# Minibinder mutants against Ribonuclease P protein component 1

The target is Ribonuclease P protein component 1 from Halococcus.

Target sequence: MAPTAETVARHELRGLQTRVAAASNGSLVGIEGSVVSESENTLVVEQGERTKRVPKAGATFEFALEGEHATVAGERLVAPPARRTETTGDSKWR

Starting binder: MVDYSKLSEEEFELAFRLWDYLMGAVYPANRRRARRLIKRLRRRGVAPEFVDLAEEFLRTGDNDLFNQLNENMEAADVALRRKRAQ

Nothing here has been tested at the bench; all structures and effects on binding are computed.

## F16R and F66V

F16R in helix 1, with F66V in helix 4, is strongly disfavored by the calculation. Binder F16 rests against target R53, so arginine here brings two positive charges together. Valine gives up the F66 ring's packing on target L28 and P55 and only grazes target N25. Either change could be costly, and the starting binder remains the working design.

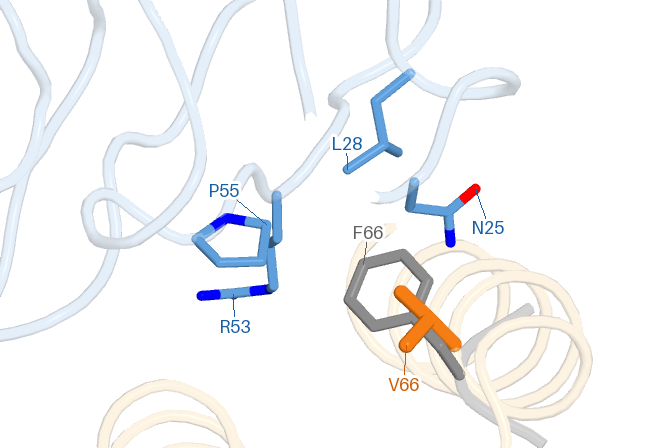
F66V with target N25, L28, R53 and P55; the old side chain is gray, the new one orange and the target residues blue. In every panel, a dashed line is a polar contact in that particular model; the text follows the consensus of the predictions, so the two can differ.

## M23T and R33Q

The calculation heavily disfavors M23T in helix 1 paired with R33Q in helix 2. Binder M23 lies against target N41 and P55, while binder R33 has no lasting contact. That casts suspicion on the shorter, more polar threonine, but the mutant cannot be placed reliably enough to check.

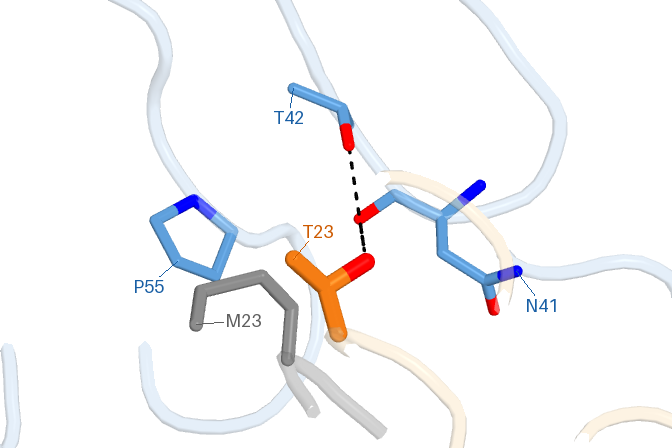
M23T with target N41, T42 and P55.

## M23V and F66Q

M23V with F66Q is strongly favored and becomes the working design. Valine still packs against target N41 and P55, while glutamine trades hydrophobic packing for a hydrogen bond to target N25. Binder N67 also gains a hydrogen bond to that asparagine, and binder W19 reaches target P55. Polar partners plausibly suit the asparagine's amide, although the effects of the two mutations cannot be separated.

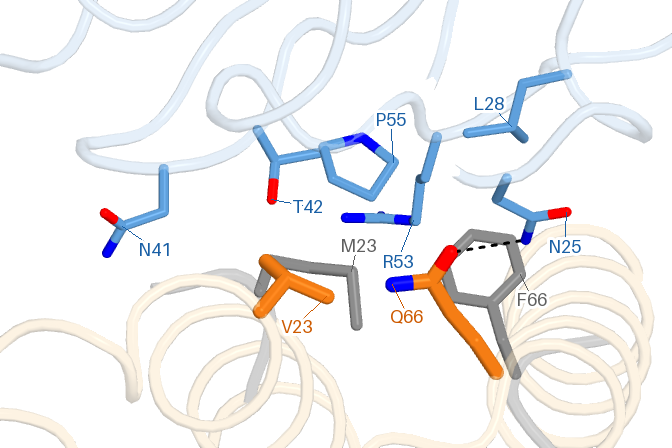
M23V and F66Q among target N25, L28, N41, T42, R53 and P55.

## W19M and V23M

W19M in helix 1, together with the reversion V23M, is favored by the calculation, and both carry forward. Binder position 19 loses its hydrogen bond to target T42 and now touches only target R53. The restored M23 spreads across target N41, T42, R53 and P55. Binder Y27 also gains packing on target A57, and binder N30 a hydrogen bond to target N41. Removing the bulky indole may let the flexible methionines fit more closely. The working design now differs from the start by W19M and F66Q.

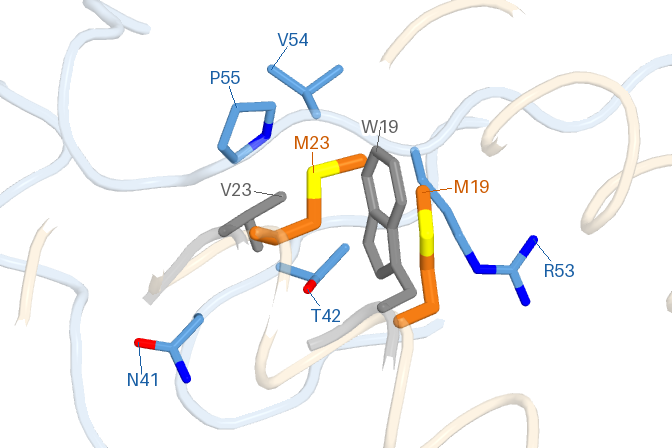
W19M and V23M beside target N41, T42, R53, V54 and P55.

## D20T and N70D

D20T in helix 1 plus N70D in helix 4 is strongly disfavored and is dropped. In the working design, D20 hydrogen bonds to target S39, N41 and T42, while binder N70 lies against target R53 and bonds to its backbone. The mutant has no dependable placement. Threonine probably cannot reproduce the carboxylate's network, and aspartate lacks asparagine's side-chain hydrogen bond donor, so both are suspects.

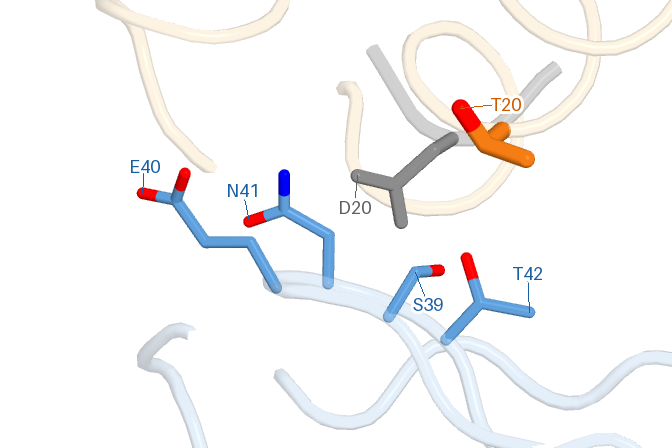
D20T, with the mutant laid onto the earlier design's pose, near target S39, E40, N41 and T42.

## N63T and E74Y

The calculation is indifferent to N63T with E74Y, both in helix 4, so the working design stays. Threonine touches target N25 as asparagine does. Tyrosine keeps the packing on target R50 but loses the salt bridge; binder E71 forms one with that arginine instead, which may compensate.

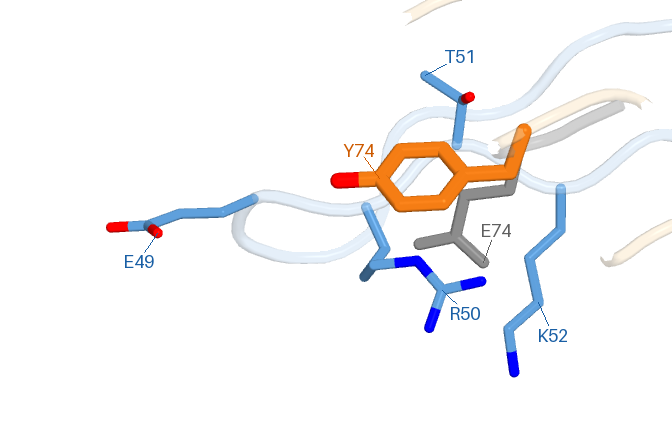
E74Y alongside target E49, R50, T51 and K52.

## A15L and N63D

A15L in helix 1 with N63D is neither favored nor disfavored, and is not kept. Binder position 15 has no steady contact with either side chain, and D63 stays against target N25. Binder M19 loses touch with target R53, apparently at little cost.

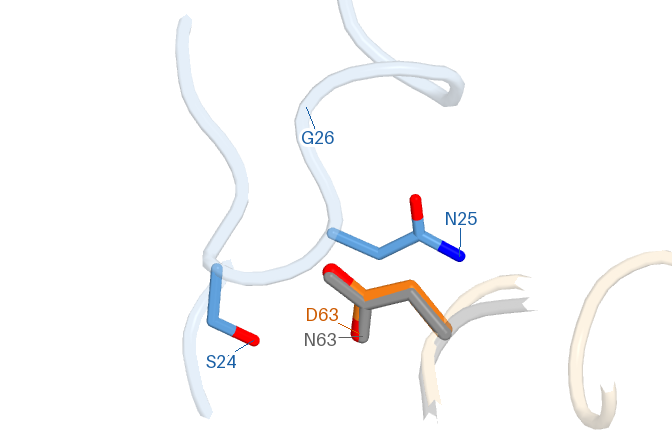
N63D next to target S24, N25 and G26.

## Q66E and E74Q

Combining Q66E and E74Q comes out about level, leaving the working design in place. Glutamate preserves the hydrogen bond to target N25, suggesting that an acceptor of this length suffices. Binder Q74 still lies on target R50 and adds hydrogen bonding to target T51, while binder E71 again takes over the salt bridge. New packing of binder A25 and F57 on target W93 brings no evident net gain.

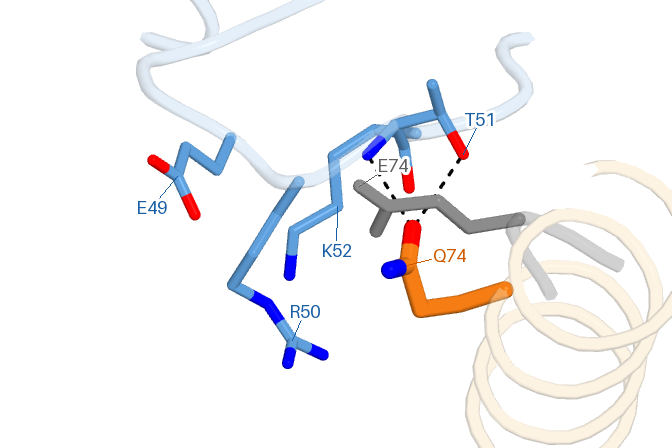
E74Q with target E49, R50, T51 and K52.

## G24S and Q66V

G24S in helix 1 with Q66V is disfavored by a wide margin and is set aside. Serine gains a hydrogen bond to the backbone of target N41, but valine cannot keep glutamine's bond to target N25. Binder D20 also loses part of its contact with target S39 and N41, and binder M19 leaves target R53. The missing polar group and crowding near binder D20 could both contribute.

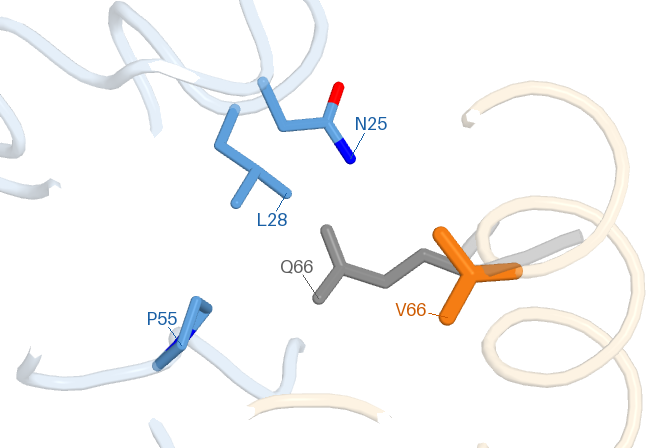
Q66V near target N25, L28 and P55.

## N63V and M73G

The calculation disfavors N63V with M73G, both in helix 4, and neither is retained. Valine maintains contact with target N25. Glycine makes a backbone hydrogen bond to target R53 but removes methionine's packing there, and binder N70 stops packing on that arginine too. Since other substitutions at binder position 63 are tolerated, uncovering the arginine seems the likelier cause.

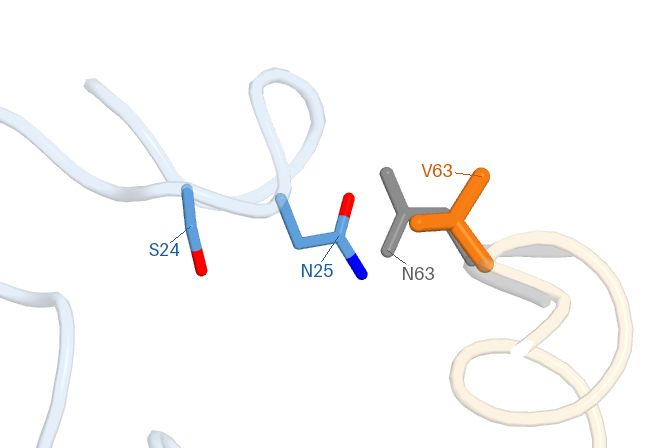
N63V beside target S24 and N25.

## D20S and Y27W

D20S with the loop mutation Y27W is heavily disfavored and goes no further. The binder shifts, and serine holds none of aspartate's contacts. Binder Y27 normally rests on target A57 and V78, whereas tryptophan only brushes target E86. Serine may be too short to anchor helix 1, though the larger ring could also displace the binder.

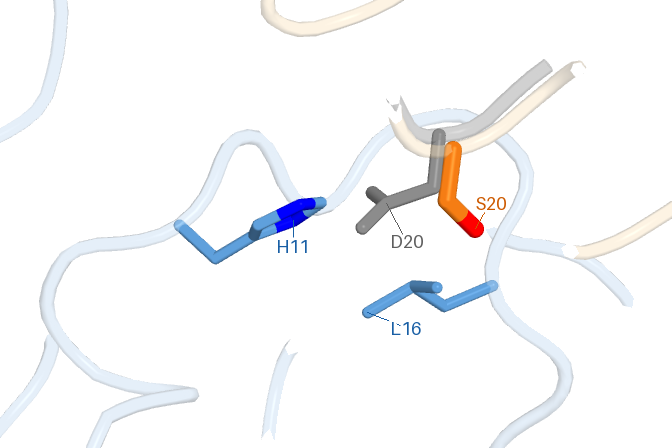
D20S, with the old binder laid onto the new pose, and target H11 and L16.

## G24A and N63A

Pairing G24A with N63A is disfavored, so the working design stands. Binder A63 still touches target N25. Binder A24 now presses on target N41, while binder M23 and N30 lose their contacts with that residue and binder Y27 leaves target A57. As with serine, a side chain at binder position 24 seems to disturb the neighboring contacts.

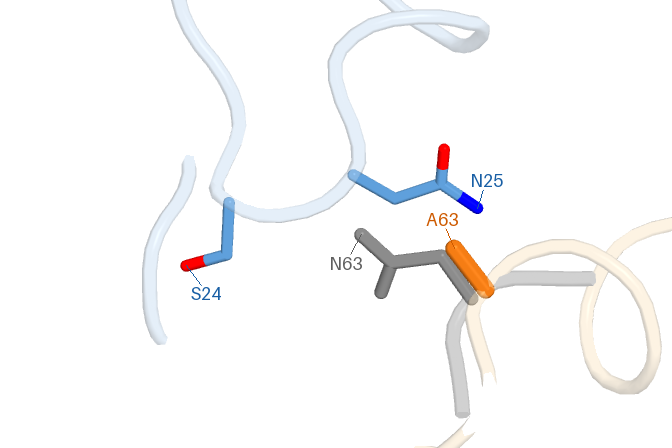
N63A with target S24 and N25.

## M19W and Q66R

The calculation strongly disfavors M19W with Q66R, and both are discarded. No trustworthy pose emerges, so the fate of their contacts with target R53 and N25 is unknown. Tryptophan is accommodated in earlier designs, which suggests that the long, positive arginine is the greater problem, without isolating it.

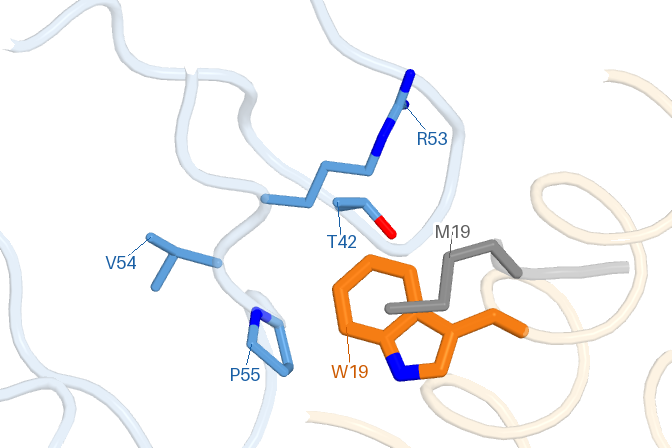
M19W among target T42, R53, V54 and P55.

## Y27F and R33L

Y27F with R33L makes no appreciable difference to the calculation and is not adopted. Phenylalanine keeps the contact with target A57 but not V78, and binder position 33 still has no steady partner. The tyrosine hydroxyl looks dispensable.

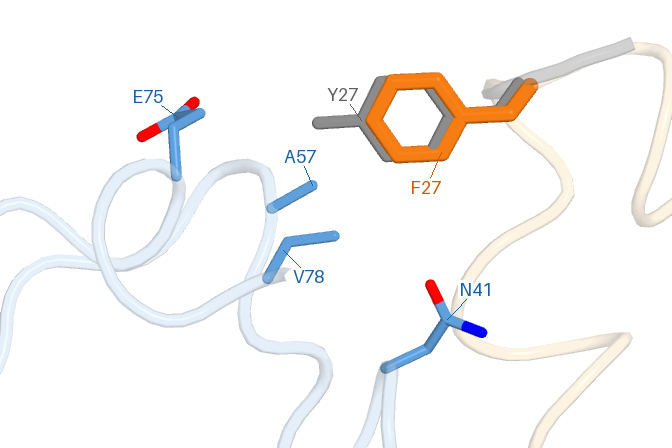
Y27F near target N41, A57, E75 and V78.

## N63A and Q66E

N63A plus Q66E roughly ties with the working design, which is retained. Alanine packs against target N25 and glutamate hydrogen bonds to it, although binder M23 slips off target R53. Tolerance of N63A here points toward G24A as the liability in the earlier pair.

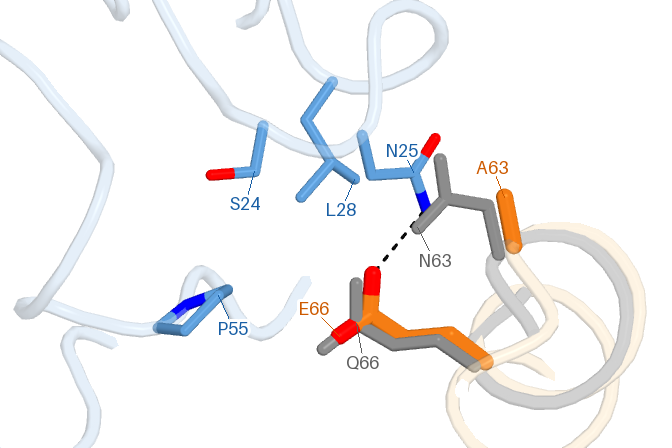
Q66E and N63A with target S24, N25, L28 and P55.

## D20E and E74I

D20E with E74I is sharply disfavored and is left behind. Glutamate still bonds to target S39 and N41 but misses T42. The binder shifts, pulling its M19 and M23 off target R53. Isoleucine loses both the packing and the salt bridge with target R50. Other replacements for binder E74 are tolerated, so the extra length at binder position 20 is the more plausible culprit, despite the conserved charge.

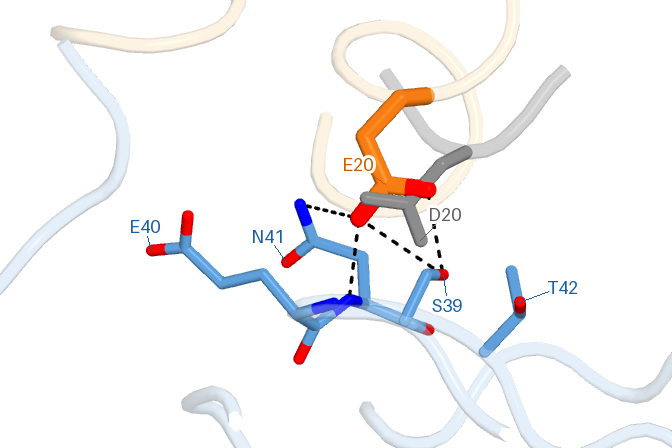
D20E beside target S39, E40, N41 and T42.

## M73F and D77G

The helix 4 pair M73F and D77G is strongly disfavored, and the working design is unchanged. Phenylalanine still covers target R53, but glycine removes both the salt bridge to it and a hydrogen bond to target T51. Binder M19 and N70 also stop packing on the arginine. Lost charge pairing, a helix loosened by glycine or an awkwardly bulky ring could each play a part.

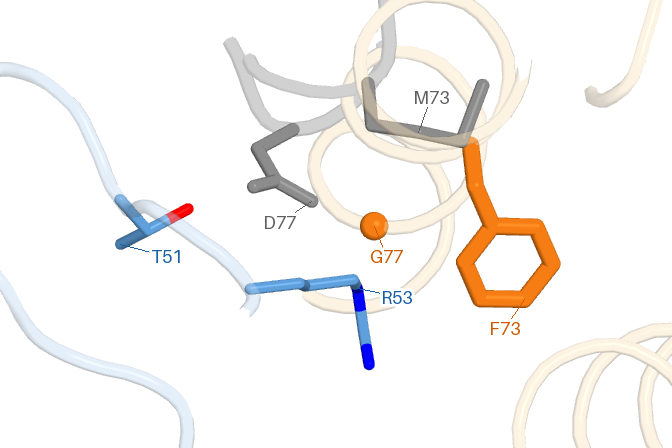
M73F and D77G with target T51 and R53.

## M19Y and N30Q

M19Y with N30Q in helix 2 is disfavored by the calculation and is not carried forward. Tyrosine packs on target T42 and R53, just where binder M23 loses contact. Glutamine bonds to target E40 instead of N41. Like tryptophan, tyrosine may compete with binder M23 for space, though the redirected hydrogen bond could matter too.

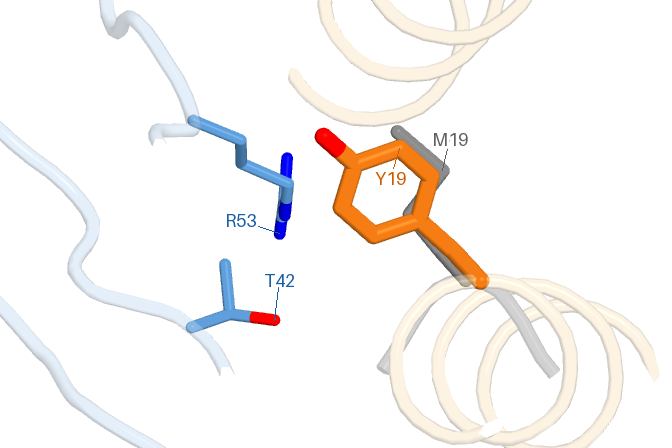
M19Y next to target T42 and R53.

## What the predictions favor against this target

The best design in the series carries W19M and F66Q, and the calculation strongly favors it over the start.

Final binder: MVDYSKLSEEEFELAFRLMDYLMGAVYPANRRRARRLIKRLRRRGVAPEFVDLAEEFLRTGDNDLQNQLNENMEAADVALRRKRAQ

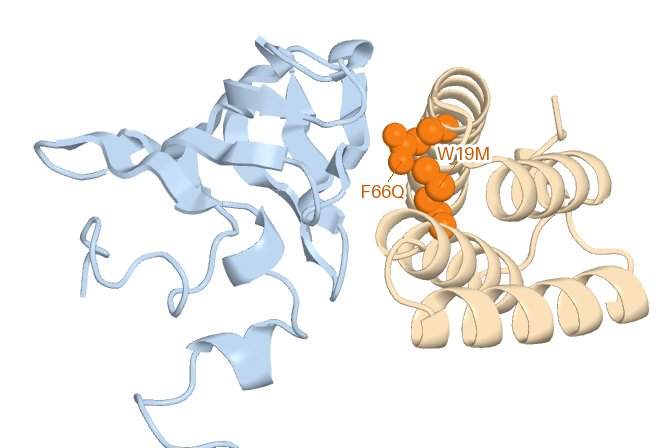
The whole final complex, with the target pale blue, the binder pale orange and the side chains that differ from the start as orange spheres.

Because the mutations come in pairs, preferences at single positions are inferences. On binder helix 1, the predictions favor D20 for hydrogen bonding to target S39, N41 and T42; every mutant that replaces it, even with glutamate, is strongly disfavored. Around it they favor flexible methionines at 19 and 23 and glycine at 24. Just beyond, binder N30 bonds to target N41, and either tyrosine or phenylalanine at binder position 27 covers target A57.

On binder helix 4, they favor glutamine or glutamate at 66 as a partner for target N25. Target R53 is best served by packing from binder N70 and M73 and a negative charge from binder D77. Binder position 63 accepts several small residues, and 74 accepts tyrosine or glutamine, with binder E71 picking up target R50.

The binder changes to avoid, as modelled, are positive charge at 16 or 66, valine at 66, threonine at 23, aromatic bulk at 19, a side chain at 24, and glycine at 73 or 77.